# Design review: an antibody Fv against *Streptomyces ipomoeae* acyl carrier protein

The target is the acyl carrier protein of *Streptomyces ipomoeae*, possibly one domain of a longer chain. Proteins of this family carry growing acyl chains during fatty acid or polyketide synthesis.

Target sequence: MDRIPEHLVALVAGQLGVGPDQFSATTTLQDLGIDSLGLMELVVAAEERFGIVLPEDVLDLAPNATLGEAARLFPVTESDPSSPAARIAPGAEL

The binder is an antibody Fv, a heavy-chain and a light-chain variable domain, each numbered sequentially from its first residue.

Starting design: VH: EVQLVESGGGLVKPGGSLKLSCAASGFTSRVLSSSWVRQTPEKRLEWVATIRRRGSKKYYPDSVKGRFTISRDNAKNSLYLQMSSLRSEDTAMYYCARLVYDSSRGRIVIYWGQGTSVTVSS VL: EIVLTQSPALMAASPGEKVTITCSVSLSSSFSSMFWYQQKSETSPKPWIYGTSNLASGVPVRFSGSGSGTSYSLTISSMEAEDAATYYCQQFNSRLSTFGGGTKLEIK

This is the structural model for those sequences.
């Protein structure tokens, strides 16, 4: 699996009101029009919809960050062996 | 309804210290960050500190860095600003502010308090 | 450092006139959320516009906000006497925040 996690796809699609086929791992936050408020809303939606607690470093993502790069801040499920160390320890900076 | 009430302002001599407090009540929405903002006698608005919801990251402009410290006590739902080495240019009305997710609107909103006055004068 | 320049610093408008207040950002930052505040004498600034274009609760629909990149504006489609106030823009990103110098809007 070399693409963005299903949860990130759902969060972005829901926030933008678009289908998941309209963006990819190489799409940037700037391409999507996601600004500081948008990142904060993604953090809240991740927690409320999926119980995912994102690192605060999500809020420091640059405008040219891709969805693929943002995906690295999402926790790895036990059933996904292709991303074994995506989330290492509390307090680790990403 | 969220209510923010600042306290701890007053008159202090240059070089002195003050600790401002901001008590929140009526909170039902998720807080994302908290800040202190000041308004000078000339009516300029200046940001002076931000703390993120987990308290791990704090940010200051160069004008106060090293002199001011923002902190938060989640158990008391309170925000603090410790000010030291105060200067006359720190004279201002100090406001606390919170960025909050309003789930009923699906949007982030900001709340401001009423302010507490700080005067630095010999 | 990001600097916000509001223009004009002072203006007056007659009832019914269209008013436009601008806020220029010194660096193009697509991660700056632009907020607008209305302040009347001796009160705290009131949030007026969030995220460039979203009106705060209770703000009349004659107000609108727009902009991107380095240029943002607050517009009043038809000036009313109660709109006389000082308006501030504020950029916000995840770490830092900066305010414009303010635009004092008076009624003619």
């Amino acid at each position: 699996m070399d693409r963005i996690p299903e949860h990130l796809v759902a969060l972005v699609a829901g926030q933008l009101g678009v289908g998941p086929d309209q963006f990819s791992a190489t799409t940037t936050l700037q391409d999507l029009g996601i600004d500081s408020l948008g990142l904060m809303e993604l953090v809240v939606a991740a927690e409320e919809r999926f119980g995912i607690v994102l690192p605060e470093d999500v809020l420091d993502l640059a405008p040219n960050a891709t969805l693929g790069e943002a995906a690295r801040l999402f926790p790895v499920t036990e059933s996904d062996p292709s991303s074994p160390a995506a989330r290492i320890a509390p307090g680790a900076e990403l | 309804e969220v209510q923010l009430v600042e306290s701890g302002g007053g008159l202090v001599k240059p070089g002195g210290s003050l600790k401002l407090s901001c008590a929140a009540s009526g909170f039902t929405s998720r807080v994302l960050s908290s800040s202190w903002v000041r308004q000078t006698p000339e009516k300029r608005l200046e940001w002076v500190a931000t703390i993120r919801r987990r308290g791990s990251k704090k940010y200051y402009p160069d004008s106060v860095k090293g002199r001011f410290t923002i902190s938060r006590d989640n158990a008391k739902n309170s925000l603090y600003l410790q000010m030291s080495s105060l200067r006359s240019e720190d004279t201002a009305m100090y406001y606390c502010a919170r960025l909050v997710y309003d789930s009923s609107r699906g949007r982030i909103v900001i709340y401001w308090g009423q302010g507490t006055s700080v005067t630095v004068s010999s | 450092e990001i600097v916000l320049t509001q223009s004009p610093a002072l203006m007056a408008a007659s009832p019914g006139e269209k008013v436009t207040i601008t806020c220029s950002v010194s660096l193009s930052s697509s991660f700056s959320s632009m907020f607008w505040y209305q302040q009347k004498s001796e009160t705290s600034p009131k949030p007026w516009i969030y995220g460039t274009s979203n009106l705060a609760s209770g703000v009349p629909v004659r107000f609108s906000g727009s902009g991107s990149g380095t240029s943002y504006s607050l517009t009043i489609s038809s000036m009313e006497a109660e709109d006389a106030a000082t308006y501030y823009c504020q950029q916000f990103n995840s770490r830092l925040s900066t305010f414009g110098g303010g635009t004092k809007l008076e009624i003619k």

The site on the target is a greasy patch edged with acids. L37, M40 and V44 form its middle, L29, I34, L39, A62 and P63 lie to one side, and E47, E56, D57 and D60 supply negative charge. In the starting design, the heavy-chain sets arginines and a lysine against those acids and L32, L99, Y101 and I108 against the greasy middle. The light-chain adds F31, S33 and F35 from CDR-L1 and F92 and S94 from CDR-L3.

Nothing here is measured in a lab: the structures are computed, and so is each outcome, called from how a structure prediction model scores the interface. Each trial alters the incumbent, the best design so far.

## Trial 1: heavy-chain S56→R / light-chain F31→L

It seems that heavy-chain S56→R in CDR-H2 with light-chain F31→L in CDR-L1, placed in the starting design, is inconsequential for predicted binding. The starting design remains the incumbent.

Heavy-chain S56 hydrogen-bonds to the target's E56; R56 loses that and only comes near L94. Light-chain F31 spans L29, I34, D35, L39, A62 and P63, with a backbone hydrogen bond to S36, whereas the smaller L31 keeps only D35 and P63. Elsewhere, light-chain R95 gains a salt bridge with D60, which may offset some of the loss.

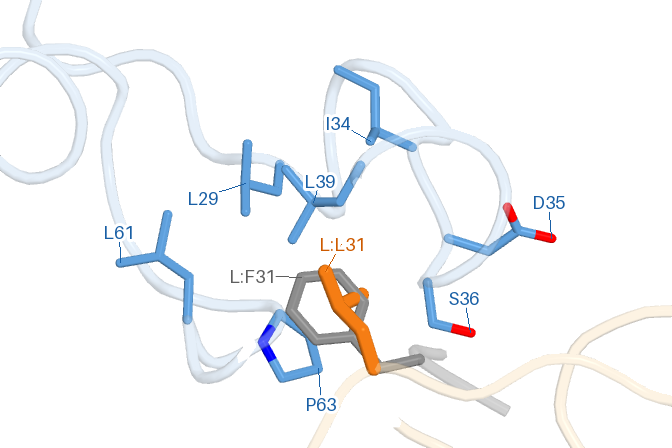
Light-chain F31→L, old side chain gray and new one orange, with the target's L29, I34, D35, S36, L39, L61 and P63 in blue. Each close-up shows one of several predicted models, with close polar atoms joined by dashes; the text follows the consensus of the predictions, so the two can differ.

## Trial 2: light-chain F31→M

Regarding the target, the light-chain F31→M variant is predicted to be a better binder than the incumbent, and it takes over that role.

This swap returns to the CDR-L1 position of the previous trial, alone. M31 gives up I34 but still packs against L29, D35, L39, A62 and P63. Its backbone now makes two hydrogen bonds to S36 where F31 makes one, although light-chain F92 loses its own. Methionine is long, flexible and hydrophobic, which probably lets it cover this greasy pocket more fully than leucine does.

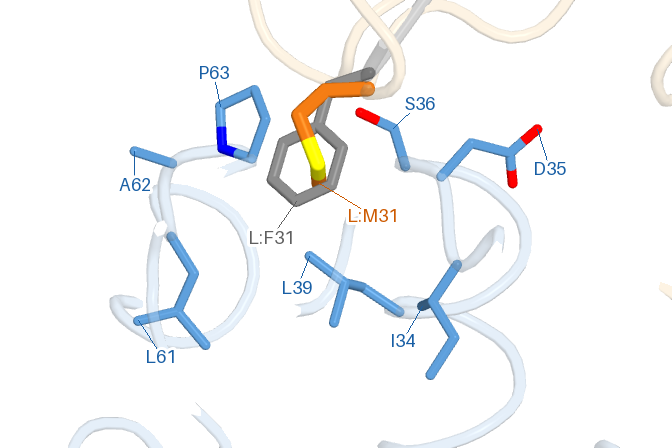
Light-chain F31→M beside the target's I34, D35, S36, L39, L61, A62 and P63.

## Trial 3: heavy-chain R52→G

Checked in silico, heavy-chain R52→G in CDR-H2 looks like a binder downgrade. The incumbent stands.

R52 packs against the target's E56 and L59 and forms a salt bridge with D60. Glycine has no side chain to do any of this, and G52 holds no steady contact. The likely reason is the loss of a positive charge facing an acidic edge. A regained backbone hydrogen bond from light-chain F92 to S36 does not make up for it.

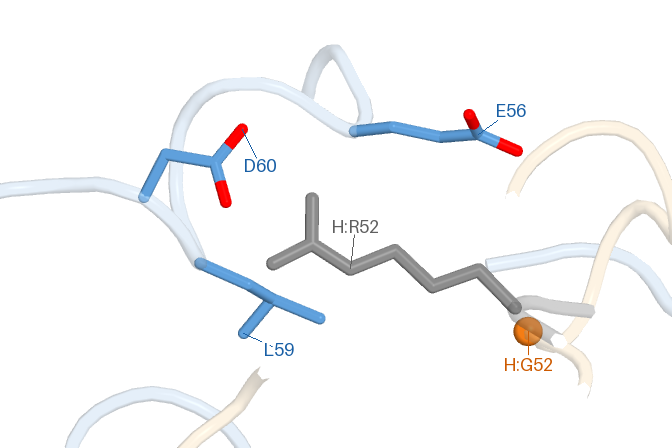
Heavy-chain R52→G beside the target's E56, L59 and D60.

## Trial 4: heavy-chain L32→F / heavy-chain R53→Q

Following heavy-chain L32→F in CDR-H1 and R53→Q in CDR-H2, this binder is predicted to bind the target more tightly. It becomes the incumbent.

L32 packs against M40 and V44; F32 keeps both and adds V43 and L59. Q53 loses R53's salt bridge with E47, but neighboring heavy-chain R54 picks one up with the same acid. Some polar contacts disappear, among them heavy-chain R30's salt bridge with E48. The wider hydrophobic reach of phenylalanine plausibly helps, but the two swaps arrive together and neither can claim the gain.

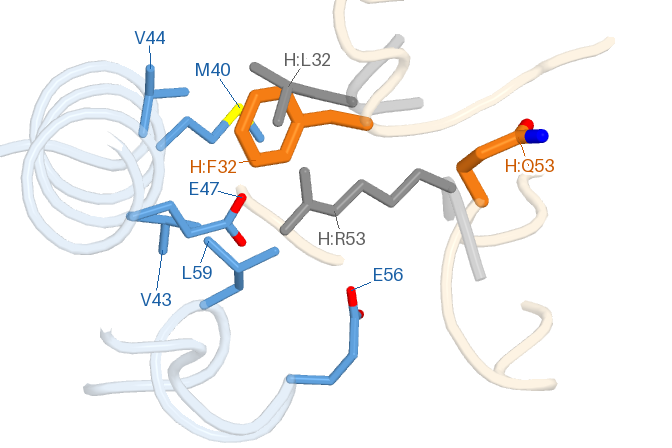
Heavy-chain L32→F and R53→Q beside the target's M40, V43, V44, E47, E56 and L59.

## Trial 5: light-chain N93→T

The light-chain N93→T variant, a CDR-L3 swap, should bind the target as well as the incumbent, by prediction. The incumbent is unchanged.

N93 sits at the rim of the interface, only just within reach of S36, and T93 sits there in the same way. Exchanging one small polar side chain for another where so little is touched would be expected to matter little.

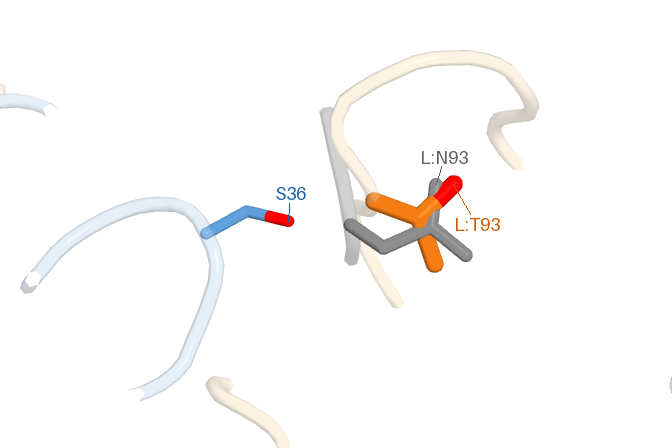
Light-chain N93→T beside the target's S36.

## Trial 6: heavy-chain Y101→M / light-chain G51→I

In the variant with heavy-chain Y101→M in CDR-H3 and light-chain G51→I in CDR-L2, predicted recognition of the target is poorer. The incumbent stays.

The contacts do not explain this. Y101 packs against V44, and M101 keeps V44 while adding E41. G51 lies close to L37 without really engaging it, and I51 packs there. The only listed loss is heavy-chain I108's contact with E41. More hydrophobic contact is evidently no guarantee of a better prediction, and which swap does the harm is unresolved.

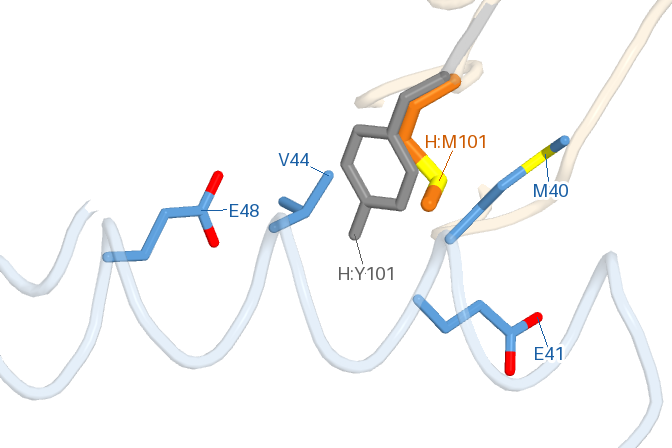
Heavy-chain Y101→M beside the target's M40, E41, V44 and E48.

## Trial 7: heavy-chain K57→N / light-chain F92→Y

It seems that heavy-chain K57→N in CDR-H2 with light-chain F92→Y in CDR-L3, placed in the incumbent, is inconsequential for predicted binding. Neither swap is carried forward.

K57 bridges to D57 and D60, and the uncharged N57 makes no steady contact. F92 packs against L37, while Y92 packs against M40 instead. Tyrosine keeps the aromatic ring, so a similar hydrophobic contribution is plausible. Whether it compensates for the lost lysine charge cannot be told from the pair.

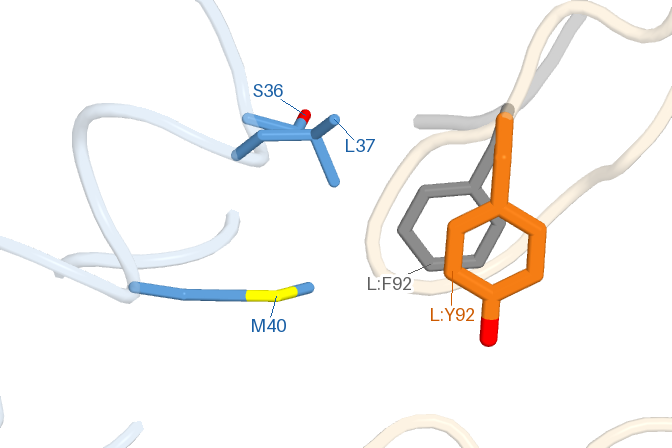
Light-chain F92→Y beside the target's S36, L37 and M40.

## Trial 8: heavy-chain V100→A / light-chain N93→T / light-chain S94→L

Regarding the target, the variant with heavy-chain V100→A in CDR-H3 and light-chain N93→T and S94→L in CDR-L3 is predicted to be a better binder than the incumbent, which it replaces.

Position 100 has no steady target contact before or after, and N93→T alone makes no difference in trial 5. S94 packs against L59 and hydrogen-bonds to its backbone; L94 drops the hydrogen bond but packs against both M40 and L59. Swapping a small polar side chain for a greasy one beside greasy residues is the likeliest source of the gain, though V100→A is never separated from it. Heavy-chain R30 also gains a salt bridge with E56.

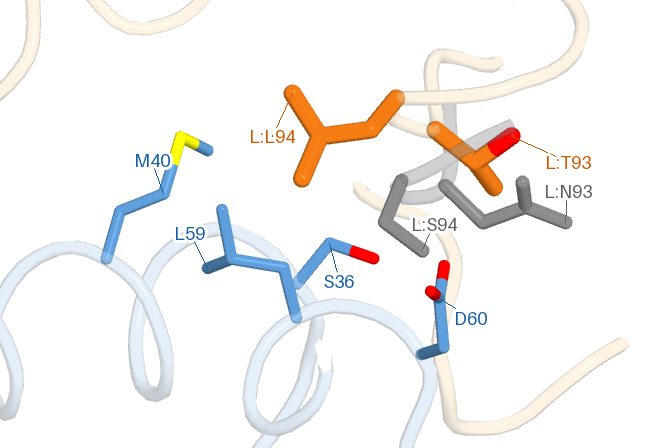
Light-chain S94→L and N93→T beside the target's S36, M40, L59 and D60.

## Trial 9: heavy-chain R107→D / heavy-chain I108→L

Checked in silico, heavy-chain R107→D with I108→L, both in CDR-H3, looks like a binder downgrade. The incumbent holds.

R107 forms a salt bridge with the target's E41; D107 puts a second negative charge near it. L108 packs against L37 and M40 just as I108 does. The charge reversal is therefore the more likely culprit, although the swaps are not tested apart.

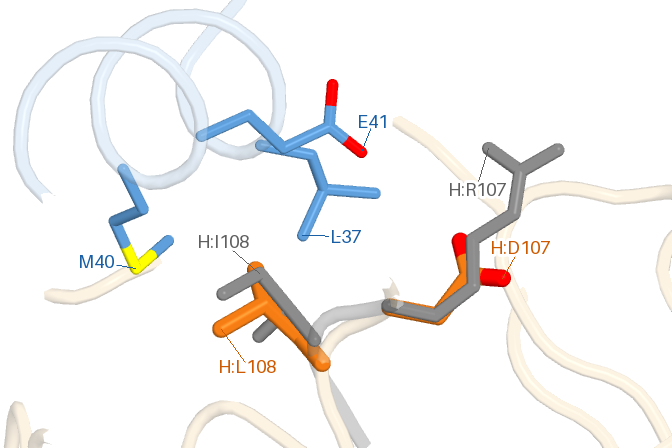
Heavy-chain I108→L and R107→D beside the target's L37, M40 and E41.

## Trial 10: heavy-chain S33→V / heavy-chain R54→D

Following heavy-chain S33→V in CDR-H1 and R54→D in CDR-H2, this binder is predicted to bind the target less tightly. The incumbent stays.

Position 33 makes no steady contact with either residue. R54 packs against E56, and D54 still does, but now with like charges close together. Repulsion between the two acids is a reasonable explanation, with some doubt left by the accompanying swap.

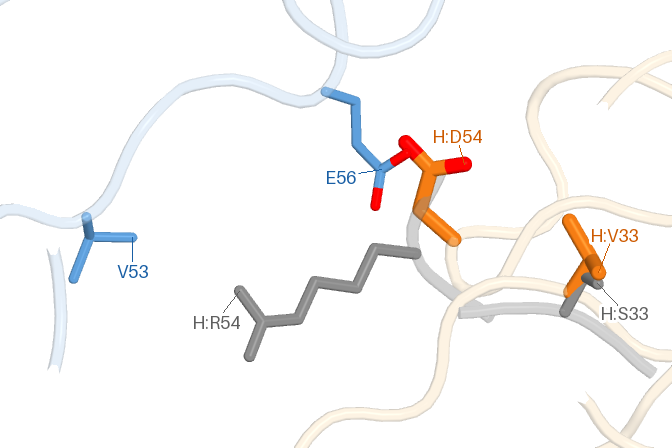
Heavy-chain R54→D and S33→V beside the target's V53 and E56.

## Trial 11: heavy-chain L99→Q / heavy-chain Y101→L / heavy-chain I108→S

The variant with heavy-chain L99→Q, Y101→L and I108→S, all in CDR-H3, should bind the target far less tightly than the incumbent, by prediction. None is kept.

L99 packs against M40, and Q99 has no steady contact. I108 covers L37 and M40; S108 keeps only L37. L101 actually widens Y101's contact from V44 to M40, E41 and V44. Putting two polar side chains against a greasy patch probably costs more than L101 returns, but the shares are unknown. Heavy-chain R30 and R52 also lose their salt bridges with E56.

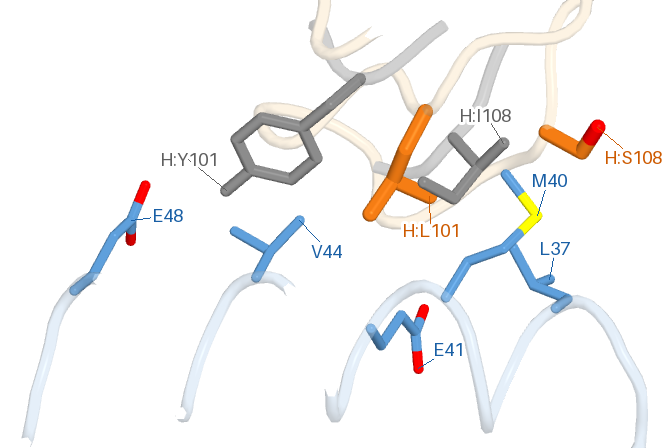
Heavy-chain Y101→L and I108→S beside the target's L37, M40, E41, V44 and E48.

## Trial 12: heavy-chain K57→P

In the heavy-chain K57→P variant, a CDR-H2 swap, predicted recognition of the target is poorer. The incumbent remains.

K57 has a salt bridge with D60, and P57 makes no steady contact. Lost charge alone is a doubtful explanation, since K57→N, paired with F92→Y in trial 7, loses it without a penalty. Proline also restricts the backbone, which may contribute. On the light-chain, M31 loses L39 and one backbone hydrogen bond to S36, and F35 loses L37.

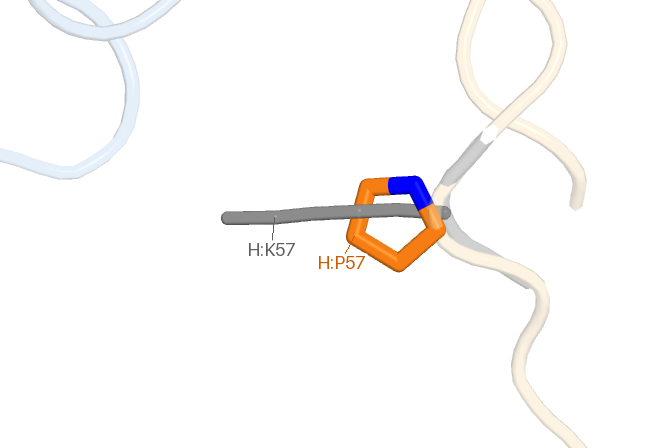
Heavy-chain K57→P, with the old binder laid onto the new pose and no target residue close enough to be drawn.

## Trial 13: heavy-chain F32→I / light-chain S33→I

It seems that heavy-chain F32→I in CDR-H1 with light-chain S33→I in CDR-L1, placed in the incumbent, is highly unfavorable to predicted binding. The incumbent is retained.

F32 packs against M40, V43, V44 and L59; the smaller I32 reaches only M40. S33 hydrogen-bonds to D35 and packs against L37, while I33 packs against S36 and L37 but cannot offer D35 a polar side chain. Both losses may count, and the pair does not divide the blame.

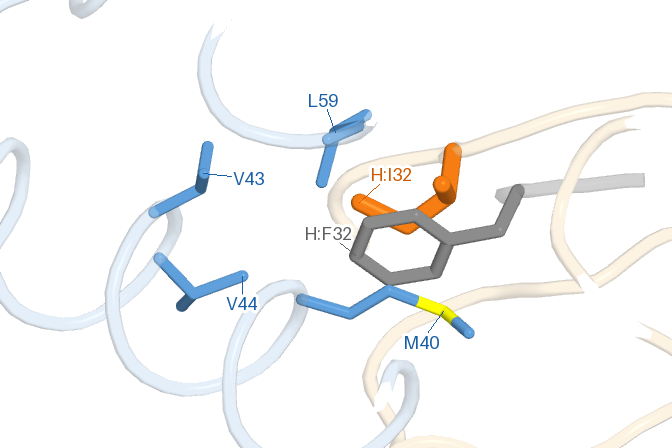
Heavy-chain F32→I beside the target's M40, V43, V44 and L59.

## Trial 14: heavy-chain L99→I / light-chain S33→R

Regarding the target, the variant with heavy-chain L99→I in CDR-H3 and light-chain S33→R in CDR-L1 is predicted to be as good a binder as the incumbent, which stays.

I99 packs against M40 as L99 does, one greasy side chain replacing another. R33 gains salt bridges with D35 and E41 and keeps L37. Light-chain M31, however, loses both backbone hydrogen bonds to S36 and its packing against L39, which may cancel the benefit of the added charge.

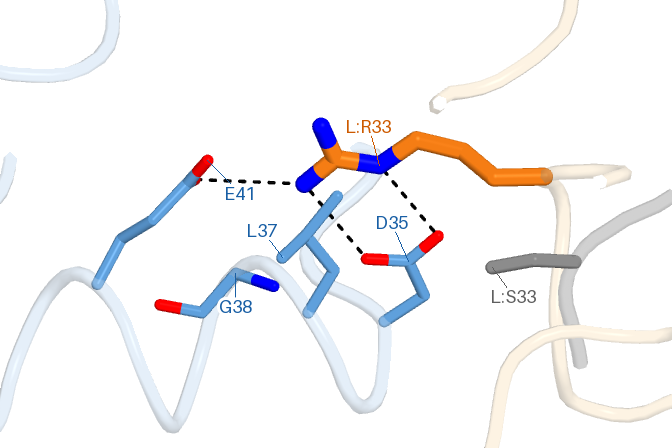
Light-chain S33→R beside the target's D35, L37, G38 and E41.

## Trial 15: light-chain S32→A

Checked in silico, light-chain S32→A in CDR-L1 looks like a wash. The incumbent is unchanged.

S32 only skirts D35, and A32 does the same. Removing a hydroxyl that makes no firm contact would be expected to change little.

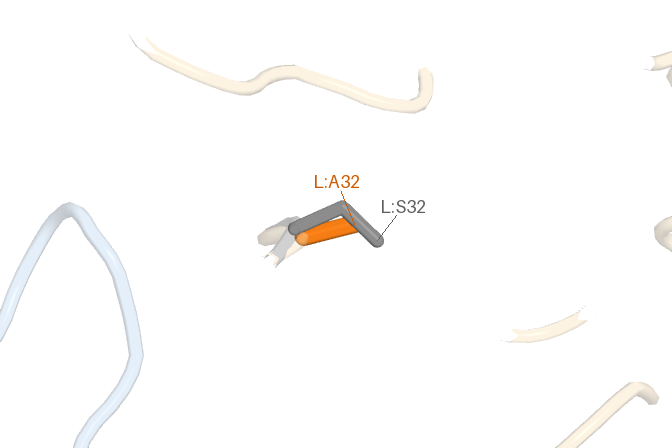
Light-chain S32→A, with no target residue close enough to be drawn.

## Trial 16: heavy-chain F32→L / light-chain M31→W / light-chain S33→R

Following heavy-chain F32→L in CDR-H1 and light-chain M31→W and S33→R in CDR-L1, this binder is predicted to bind the target far less tightly. The incumbent stays.

The modelled pose is too uncertain for its new contacts to be read. What is at stake is clearer: F32's packing against M40, V43, V44 and L59, and M31's against D35, L39 and P63 with its hydrogen bonds to S36. S33→R is tolerated alongside L99→I in trial 14, so suspicion falls on the other two swaps or on the combination.

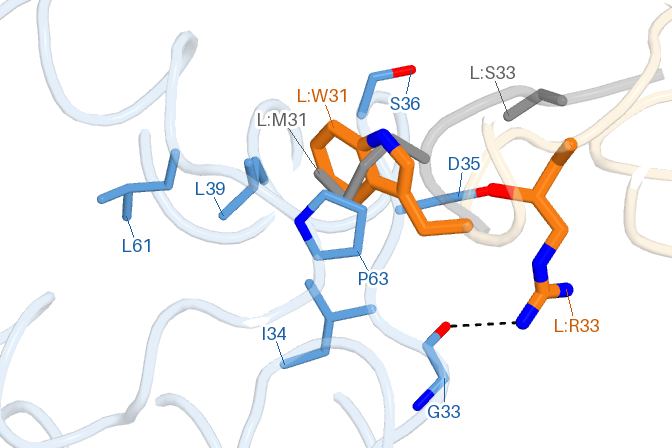
Light-chain M31→W and S33→R beside the target's G33, I34, D35, S36, L39, L61 and P63.

## The best design

The best design is the one from trial 8. It is predicted to be far better than the starting design, with moderate confidence in its interface. It carries heavy-chain L32→F, R53→Q and V100→A and light-chain F31→M, N93→T and S94→L.

Final design: VH: EVQLVESGGGLVKPGGSLKLSCAASGFTSRVFSSSWVRQTPEKRLEWVATIRQRGSKKYYPDSVKGRFTISRDNAKNSLYLQMSSLRSEDTAMYYCARLAYDSSRGRIVIYWGQGTSVTVSS VL: EIVLTQSPALMAASPGEKVTITCSVSLSSSMSSMFWYQQKSETSPKPWIYGTSNLASGVPVRFSGSGSGTSYSLTISSMEAEDAATYYCQQFTLRLSTFGGGTKLEIK

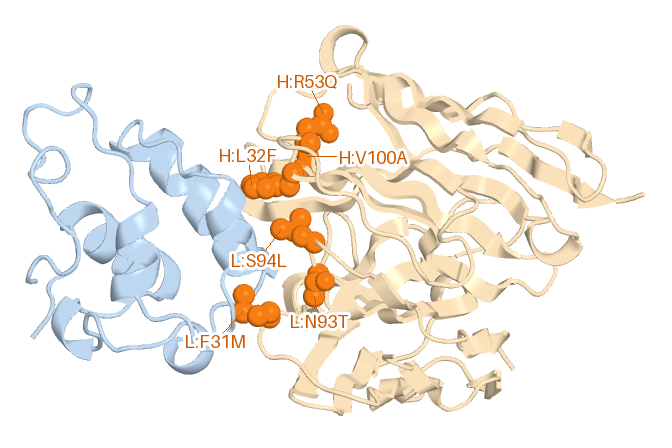
The whole final complex, target pale blue and binder pale orange, with the side chains that differ from the start as orange spheres.

## What this target wants from a binder

The predictions favor a greasy center with positive charge around it. For the center, they favor phenylalanine at heavy-chain 32, over M40, V43, V44 and L59, and hydrophobic side chains at heavy-chain 99 and 108, over M40 and L37. Leucine and isoleucine look interchangeable at 99; at 108 that is less certain. Heavy-chain Y101 is best left alone, since both variants tried there fare worse, though always in company.

On the light-chain, methionine at 31 is the clearest gain, tested by itself against L29, D35, L39, A62 and P63. Leucine at 94, near M40 and L59, is probably helpful too. Position 33 seems to accept serine or arginine near D35, while isoleucine is suspect.

Around the edge, heavy-chain R52 has the firmest support, because removing it alone weakens the prediction. Arginine also looks right at 54 and 107, facing E56 and E41, where aspartate is best avoided. At heavy-chain 57, proline is unfavorable, but the lysine itself may be dispensable. Light-chain 32 and 93 barely matter and leave room for other needs.